The target is a bacterial HTH cro/C1-type domain-containing protein; domains of this helix-turn-helix family commonly bind DNA. The sequence shown may be one domain of a longer protein.

Target sequence: MKNKKIILLPPGIRNSLSELGDLISCARKEKQWTQEELSKRIGINRMTLGRMEKGAPEVAIGCYLTAAWLLGLPILTWQTMDKGDNDTFISNLLIKLKKNLPDRVRAPGKTIDNDF

The binder is a nanobody of 121 residues, numbered here sequentially along the chain.

Starting design: QVQLVESGGGLVQAGGSLRLSCAASGFLDDYSVTHWYRQAPGKEREWVAAIRRGGSFTHYADSVKGRFTISRDNAKNTVYLQMNSLKPEDTAVYYCNVDVYYEDEPTEEYWGQGTQVTVSA

Computed backbone of the complex, before any changes:
């Protein structure tokens, strides 16, 4: 009987998260892994991986980072900048998020589509 | 149900160009991602490139980056692969594939039948 909470994201953030999911899917396919193989290695079910590859915000960030690590995508925390890691996956994601953030906050334009 | 039909394959000399098309029938939302794969005789299938239906996401395998360009025409429900500077090692059957994401069901994959690309030396 409990309603599922809908996470409303600014459109630029939603798009950037979807692109992160797309990148994970492409990297997985480049390694010739199935969703079943990657989900098993992460420790999640295949349905959750499908949601991750769509960029679902309710998938834990730990799952996203584990997927990136397993796929050989660069990972950087902003606390490790003194090692000279210049073209990391996280840095590129942050650049994309900055480009997609609005200059001012507007009311969310649209709820997440539940038919997908 | 989604059906995919590839076209545009053929014989071309090294250094030449071809444009492949992947026409989809059925419903695809803006989160759908179309992929190109290729398979040369006796080799495993290799992922080539991807484009998302909505937004601006594209991604390429290193072996084709700079030579191939993926694009889309959403009004025609069609994805294109422009292949330039073709090499004999690009010879393969090219397949398009789409992942359809469901909230409460496993992701479904749909495949076309493939189109042959042959690059002569």
């Amino acid at each position: 009987m409990k309603n599922k909470k809908i996470i409303l994201l600014p459109p630029g953030i939603r798009n950037s998260l979807s692109e992160l999911g797309d990148l994970i899917s492409c990297a997985r396919k480049e390694k010739q892994w199935t969703q079943e193989e990657l989900s098993k290695r992460i420790g999640i079910n295949r349905m959750t991986l499908g949601r991750m590859e769509k960029g679902a915000p309710e998938v834990a960030i730990g799952c996203y980072l584990t997927a990136a690590w397993l796929l050989g995508l660069p990972i950087l925390t902003w606390q490790t900048m003194d090692k000279g890691d210049n073209d990391t996956f996280i840095s590129n994601l942050l650049i994309k998020l900055k480009k997609n953030l609005p200059d001012r906050v507007r009311a969310p334009g649209k709820t997440i589509d539940n038919d997908f | 149900q989604v059906q995919l039909v590839e076209s545009g394959g053929g014989l071309v000399q090294a250094g030449g160009s071809l444009r492949l098309s992947c026409a989809a029938s059925g419903f695809l939302d803006d989160y759908s991602v179309t992929h190109w794969y290729r398979q040369a005789p006796g080799k495993e299938r290799e992922w080539v490139a991807a484009i998302r239906r909505g937004g601006s996401f594209t991604h390429y395998a290193d072996s084709v980056k700079g030579r191939f360009t993926i694009s889309r025409d959403n009004a025609k429900n069609t994805v294109y692969l422009q292949m330039n500077s073709l090499k004999p090692e690009d010879t393969a059957v090219y397949y398009c594939n789409v992942d359809v994401y469901y909230e409460d069901e496993p992701t479904e994959e749909y495949w076309g039948q493939g189109t042959q690309v042959t690059v002569s030396a």

Every structure and every binding outcome described below is computed, not measured in the laboratory.

In the starting model, the nanobody lies across the target's helices with all three CDRs. In CDR2, Arg52 forms salt bridges with target Glu19 and Asp22, Phe57 packs against Glu19, Asp22, Leu23 and Cys26, and His59 covers Leu23 and Cys26. Target Lys29 is a second centre: binder Asp99 forms a salt bridge with it, Asn97 and Tyr37 hydrogen-bond to it, and His35 and Trp47 lie against it. Further along CDR3, Tyr101 packs on target Gly50, Glu53 and Lys54, Pro106 rests on Arg46, and Thr107 hydrogen-bonds to Gln35. Tyr31 in CDR1 touches target Ser18 and Lys54. One blemish is that Asp99 also sits near target Glu53, which carries the same charge.

This starting design is the first parent. Each design below is made from the parent of the moment and compared with it.

## Design 1: Phe57 to Tyr

The mutation is in CDR2, where the parent's Phe57 packs against target Glu19, Asp22, Leu23 and Cys26. Tyrosine keeps the ring and adds a hydroxyl group. With Tyr57 swapped in, the binder is predicted to end up far weaker, and the parent is retained. The model finds no reliable placement for the variant, so no new contacts can be read. Probably the added polar group is poorly accommodated where the ring meets Leu23 and Cys26.

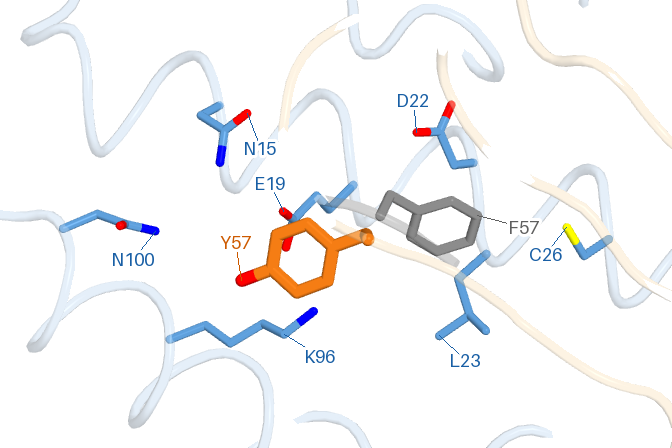
Close-up of Phe57 to Tyr laid onto the earlier design's pose, with the old side chain gray, the new one orange, and target residues including Glu19, Asp22, Leu23 and Cys26 blue. Throughout, dashed lines are the polar contacts of just the one model drawn; the text follows the consensus of the predictions, so the two can differ.

## Design 2: Arg52 to Gln

Arg52, also in CDR2, forms salt bridges with target Glu19 and Asp22. Glutamine is polar but uncharged. The complex between the target and the Gln52 variant is predicted to bind far less tightly than the parent, which therefore stands. Again no trustworthy pose emerges. The likely reason is the loss of the positive charge that faces two acidic residues.

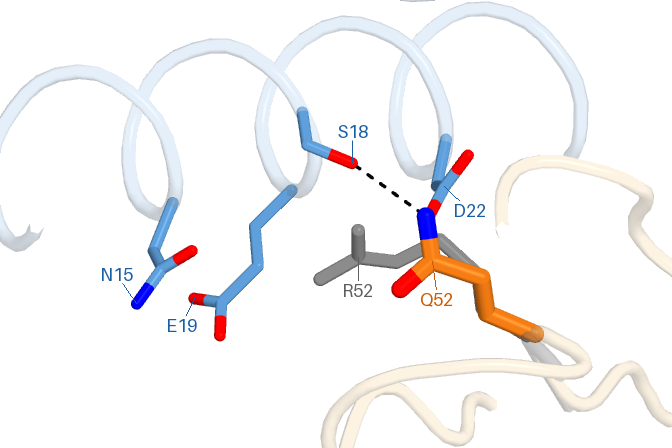
Close-up of Arg52 to Gln, with target residues Asn15, Ser18, Glu19 and Asp22.

## Design 3: Glu109 to Gln

Glu109 lies late in CDR3 and in the parent only grazes target Lys29. When Glu109 becomes Gln, predicted binding to the target stays about where it was, and the parent is kept. Gln109 makes no steady contact. Elsewhere, Tyr37 and Asn97 lose contacts with Lys29, and binder Asp62 makes a backbone hydrogen bond to target Glu30 while bringing a like charge close to it. Since Glu109 contributes little in this parent, removing its charge plausibly costs little.

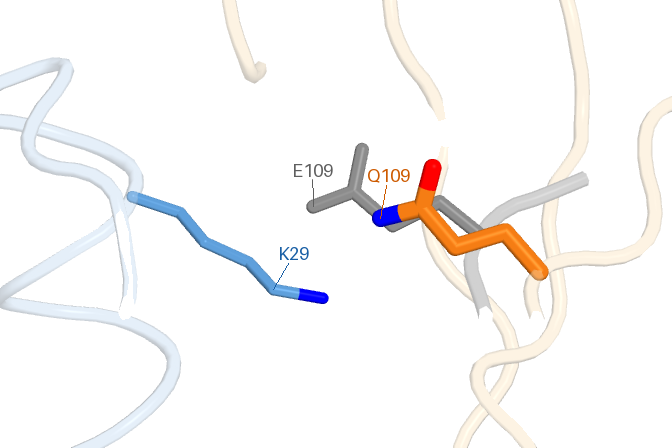
Close-up of Glu109 to Gln, with target residue Lys29.

## Design 4: Asp99 to Gln

Asp99 in CDR3 forms a salt bridge with target Lys29, although it also sits near the like-charged Glu53. Glutamine removes both the attraction and the repulsion. With Gln99 in place, the binder is predicted to be far weaker, and the parent is unchanged. The model no longer docks the nanobody with any confidence. The attraction to Lys29 presumably matters more than relief from Glu53.

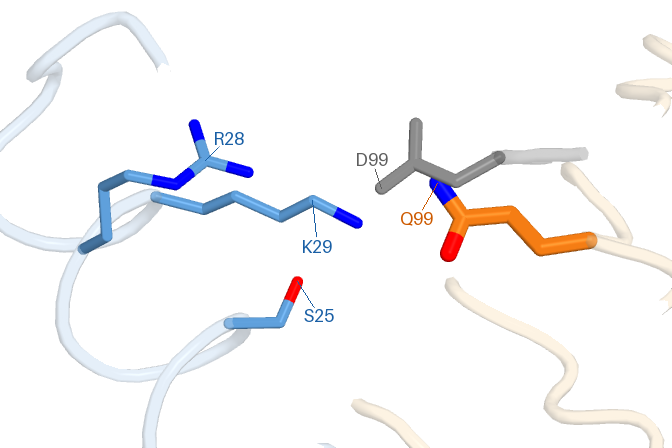
Close-up of Asp99 to Gln, with target residues Ser25, Arg28 and Lys29.

## Design 5: Tyr31 to Leu

Tyr31 in CDR1 packs on target Ser18 and Lys54. Leucine is smaller, with neither ring nor hydroxyl. The complex with the Leu31 variant is predicted to bind about as tightly as the parent, which is carried on. Leu31 still packs on Lys54 but no longer reaches Ser18. This suggests that the contact with Ser18 adds little, and that an aliphatic side chain can serve against Lys54.

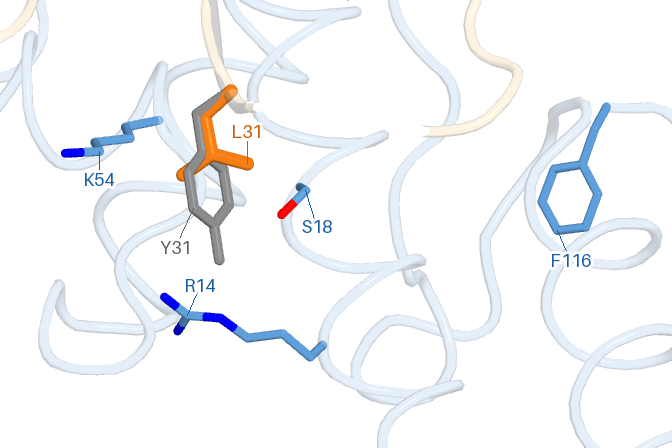
Close-up of Tyr31 to Leu, with target residues Arg14, Ser18, Lys54 and Phe116.

## Design 6: Asp99 to Glu

This mutation returns to Asp99 and its salt bridge with target Lys29, now keeping the negative charge on a longer side chain. Predicted binding stays about level with the parent, and the parent remains. Glu99 keeps the salt bridge, but the pose shifts: Ala61 and Asp62 of the binder gain contacts with target Glu30, while Tyr37 and Asn97 lose their hydrogen bonds to Lys29. Set beside the Gln99 result, this points to charge as the main requirement here, with some tolerance in length.

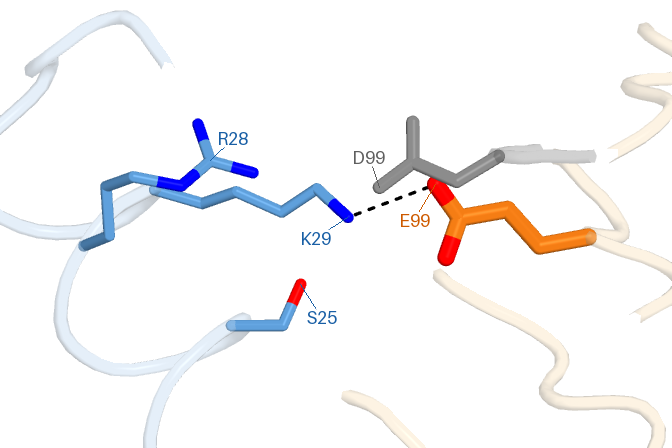
Close-up of Asp99 to Glu, with target residues Ser25, Arg28 and Lys29.

## Design 7: Phe57 to Leu

Here Phe57, set among target Glu19, Asp22, Leu23 and Cys26, gives way to a side chain that is hydrophobic but not aromatic. Swapping in Leu57 is predicted to leave a far weaker binder, so the parent holds its place. No dependable pose is found. Hydrophobic character alone seems insufficient; the breadth of the ring is probably needed too.

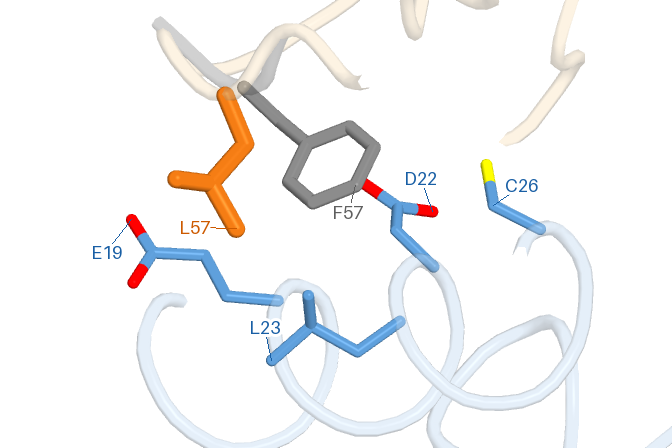
Close-up of Phe57 to Leu, with target residues Glu19, Asp22, Leu23 and Cys26.

## Design 8: Phe57 to Trp

The same CDR2 position now receives a larger aromatic side chain in place of the phenylalanine that contacts Glu19, Asp22, Leu23 and Cys26. The complex between the target and the Trp57 variant is predicted to bind far less tightly than the parent, which stays. The model cannot place this variant securely either. Tryptophan's extra bulk is the likeliest difficulty, as it retains the aromatic character.

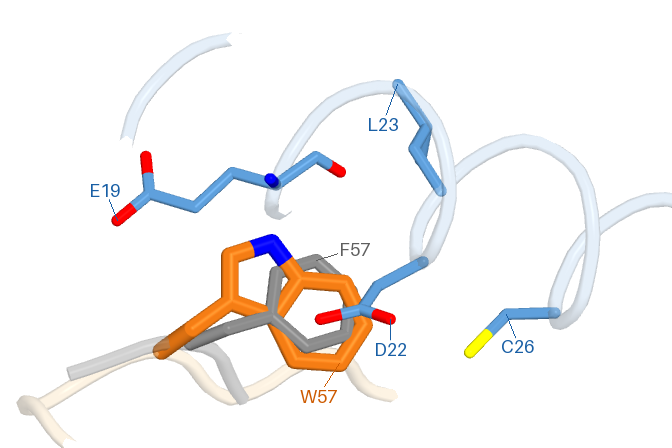
Close-up of Phe57 to Trp, with target residues Glu19, Asp22, Leu23 and Cys26.

## Design 9: Tyr101 to Leu

Tyr101 in CDR3 packs on target Gly50, Glu53 and Lys54. Leucine offers a smaller, non-aromatic surface. Binding to the target is predicted to become far worse, and the parent is not replaced. The interface is not confidently modelled. The loss of the broad ring, of the hydroxyl, or of both may be responsible; this single variant cannot separate them.

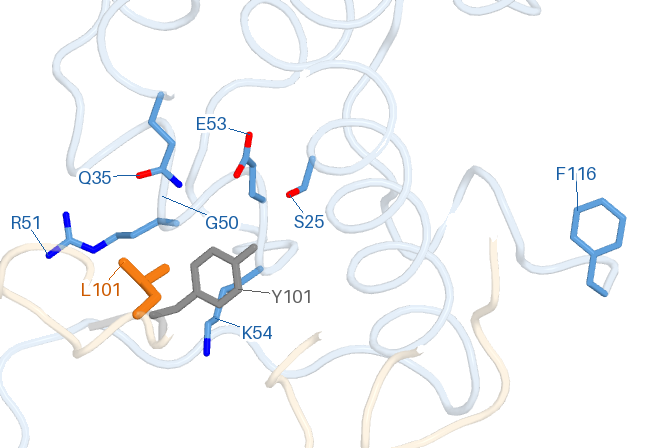
Close-up of Tyr101 to Leu, with target residues Ser25, Gln35, Gly50, Arg51, Glu53, Lys54 and Phe116.

## Design 10: His59 to Phe

His59 in CDR2 packs on target Leu23 and Cys26, beside Phe57. Phenylalanine keeps a flat ring but loses the polar nitrogens. With Phe59 swapped in, the binder is predicted to be far weaker, and the parent continues. No firm pose is obtained. The parent's contacts do not explain this result, since a phenylalanine might be expected to suit Leu23 and Cys26.

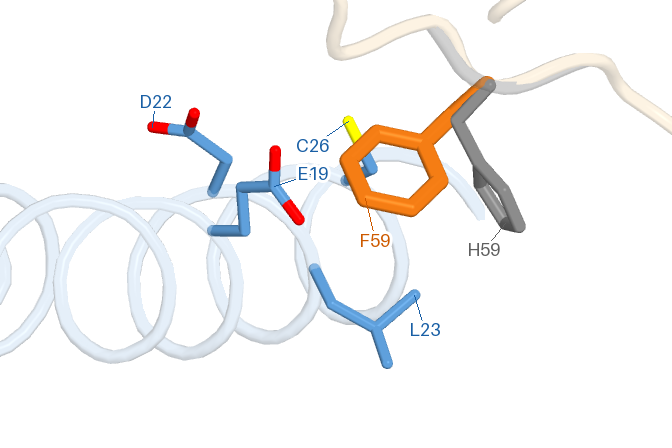
Close-up of His59 to Phe laid onto the earlier design's pose, with target residues Glu19, Asp22, Leu23 and Cys26.

## Design 11: Arg52 to Gly

Glycine removes the whole side chain of Arg52, and with it the means of forming salt bridges to target Glu19 and Asp22. The complex with the Gly52 variant is predicted to bind far less tightly than the parent, which is kept. As with Gln52, the model gives no reliable arrangement. Loss of the positive charge accounts for both results, though glycine also removes bulk and may loosen the loop.

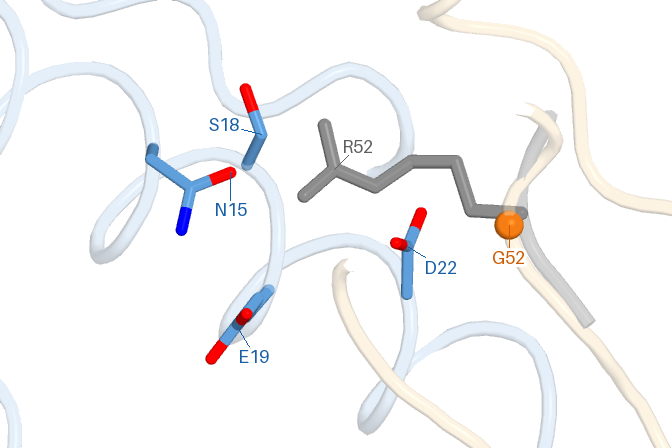
Close-up of Arg52 to Gly laid onto the earlier design's pose, with target residues Asn15, Ser18, Glu19 and Asp22.

## Design 12: Val33 to Tyr

Val33 in CDR1 makes only a marginal contact with target Asp22. Tyrosine is much larger and brings a ring and a hydroxyl. Predicted binding becomes far worse, and the parent stays in use. The position of the variant on the target is left unresolved. A side chain of this size may crowd the region near Asp22.

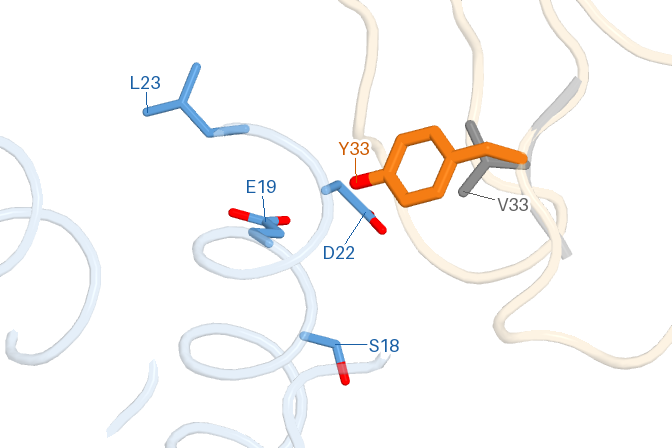
Close-up of Val33 to Tyr laid onto the earlier design's pose, with target residues Ser18, Glu19, Asp22 and Leu23.

## Design 13: Arg52 to Met

Methionine keeps a long side chain at position 52 but cannot form the salt bridges that Arg52 makes with target Glu19 and Asp22. Swapping it in is predicted to give a far weaker binder, so the parent persists. The computed pose is again not credible. Length without charge appears not to be enough, in line with the glutamine and glycine variants.

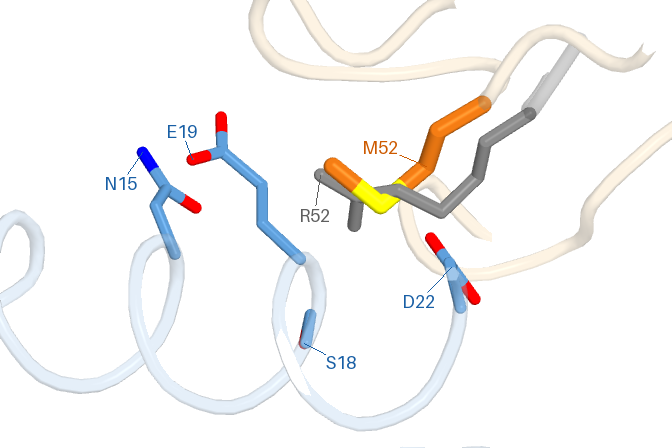
Close-up of Arg52 to Met, with target residues Asn15, Ser18, Glu19 and Asp22.

## Design 14: Tyr31 to Trp, Phe57 to Leu and Glu105 to His

Three mutations come together. In the parent, Tyr31 packs on target Ser18 and Lys54, Phe57 on Glu19, Asp22, Leu23 and Cys26, and Glu105 in CDR3 only brushes Met47. The complex with the triple variant is predicted to bind far less tightly than the parent, which remains. No interface can be assigned with confidence. Leu57 alone gave a similar prediction and may suffice to explain this one; the effects of Trp31 and His105 cannot be told apart.

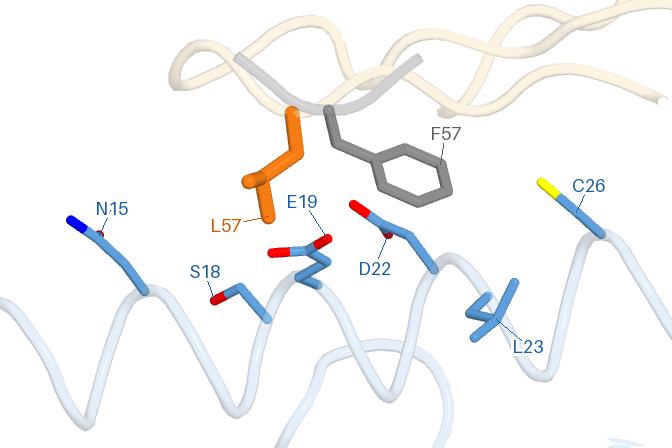
Close-up of the Phe57 to Leu mutation in this triple variant, with target residues Asn15, Ser18, Glu19, Asp22, Leu23 and Cys26.

## Design 15: Glu105 to Gly

Glu105 is now changed alone, from a charged side chain that scarcely meets target Met47 to none at all. Binding to the target is predicted to get better, and this design becomes the new parent. Gly105 touches Met47 as lightly as before. The change appears elsewhere: binder Glu109 now forms a salt bridge with target Lys29, while Tyr37 loses its hydrogen bond to the same lysine. Glycine's flexibility may let CDR3 settle differently, though this is only an inference.

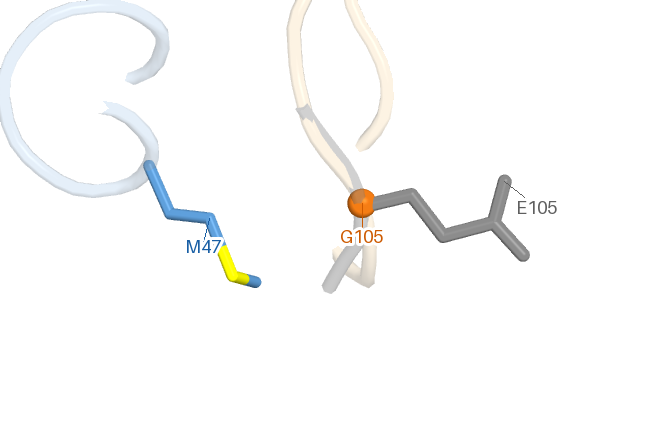
Close-up of Glu105 to Gly, with target residue Met47.

## Design 16: Asp29 to Asn, Val33 to Ile and Arg53 to Tyr

Two of these mutations are in CDR1 and the third, at position 53, is in CDR2. In the parent, Val33 lightly touches target Asp22, while Asp29 and Arg53 make no steady contact. With all three swapped in, the binder is predicted to be stronger, and it takes over as the parent. Ile33 now packs on Asp22; Asn29 and Tyr53 still touch nothing steadily. Elsewhere, Arg52 also packs on Asp22, Asp99 adds a salt bridge with target Arg28, and Tyr101 hydrogen-bonds to Ser25, while Phe57 loses its contact with Glu19. Isoleucine's slightly larger hydrophobic surface may help, but the three mutations were not tested separately, so none can be credited.

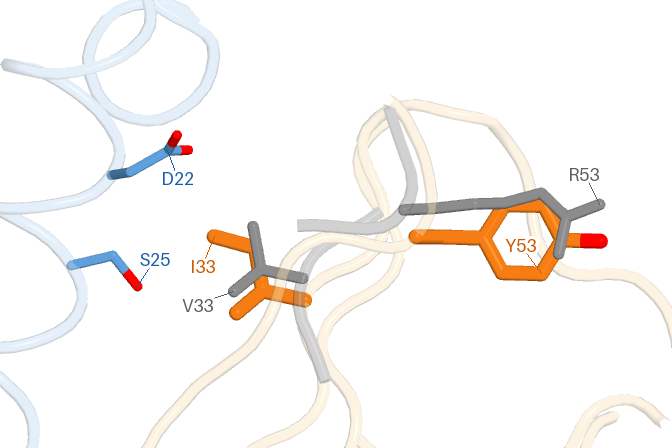
Close-up of the Val33 to Ile and Arg53 to Tyr mutations, with target residues Asp22 and Ser25.

## Design 17: Glu109 to Gln

This mutation was examined in the first parent, where Glu109 only grazed target Lys29. In the present parent, Glu109 forms a salt bridge with that lysine. The complex with the Gln109 variant is now predicted to bind far less tightly than the parent, which is retained. The model yields no secure pose. The contrast suggests that the glutamate's charge matters once it is engaged with Lys29: the value of a residue depends on the design around it.

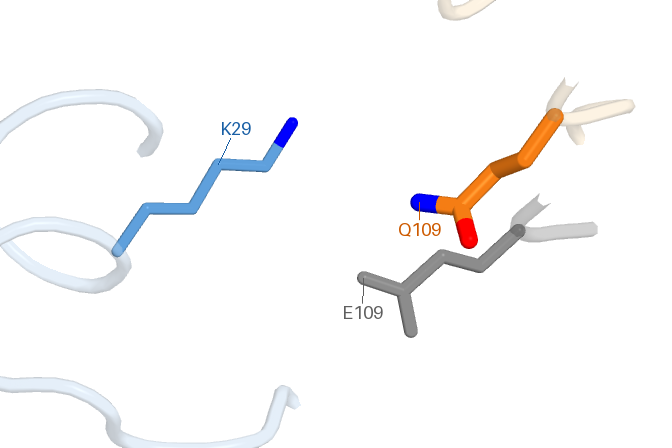
Close-up of Glu109 to Gln, with target residue Lys29.

## Design 18: Pro106 to Glu

Pro106 in CDR3 makes only slight contact with target Arg46 and Met47 in this parent. Glutamate adds a negative charge beside the arginine. Predicted binding to the target gets better, and the variant becomes the parent. Glu106 forms a salt bridge with Arg46 and packs on Met47. Nearby, binder Asp104 gains packing on Met47 and a backbone hydrogen bond to Arg51. Asp99 is no longer close to Glu53, though Tyr101 loses its hydrogen bond to Ser25. The new pairing of opposite charges is the most direct explanation.

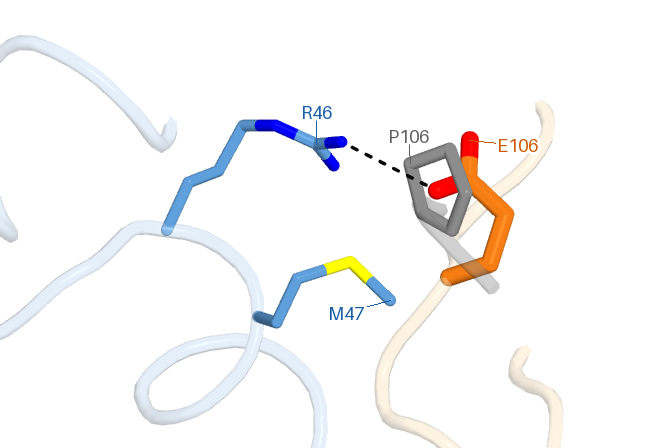
Close-up of Pro106 to Glu, with target residues Arg46 and Met47.

## What the target wants from a binder

The overall best is this last design, which carries five mutations: Asp29 to Asn, Val33 to Ile, Arg53 to Tyr, Glu105 to Gly and Pro106 to Glu. It is predicted to bind far more tightly than the starting design, with a confidently modelled interface.

Final design: QVQLVESGGGLVQAGGSLRLSCAASGFLNDYSITHWYRQAPGKEREWVAAIRYGGSFTHYADSVKGRFTISRDNAKNTVYLQMNSLKPEDTAVYYCNVDVYYEDGETEEYWGQGTQVTVSA

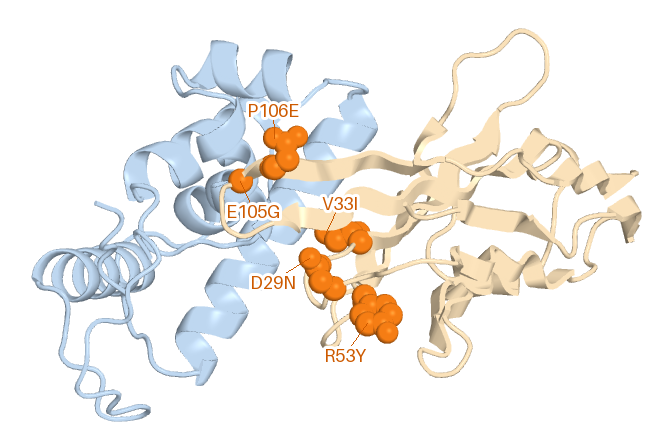
The whole final complex, with the target pale blue, the binder pale orange, and the side chains that differ from the start shown as orange spheres.

The predictions favor a binder that matches the target's charges and fills its small hydrophobic patch precisely. Against the acidic pair Glu19 and Asp22, position 52 needs a positive charge: glutamine, glycine and methionine all fail to replace arginine in the models. Against Lys29, position 99 needs a negative charge, and aspartate and glutamate serve about equally. Glutamate at 109 becomes important once it too engages Lys29. Glutamate at 106 suits Arg46.

Beside Leu23 and Cys26, position 57 favors phenylalanine over tyrosine, leucine and tryptophan, and position 59 favors histidine over phenylalanine for reasons the contacts leave open. Tyrosine at 101 is preferred to leucine against Gly50, Glu53 and Lys54. Position 31 is more forgiving, since leucine does about as well as tyrosine. At position 33, near Asp22, tyrosine is unfavorable; isoleucine is compatible with a better design, but its own share is unknown, as are those of Asn29 and Tyr53. Glycine at 105 is favored over glutamate, although its direct contact hardly changes.

What the predictions advise against is neutralizing a charge that is already paired, or altering the size or polarity of the ring at position 57. Residues with little contact are the more promising places to look for gains, but not freely so, as Tyr33 shows. A mutation that seems harmless in one parent also deserves a second test after the interface has changed.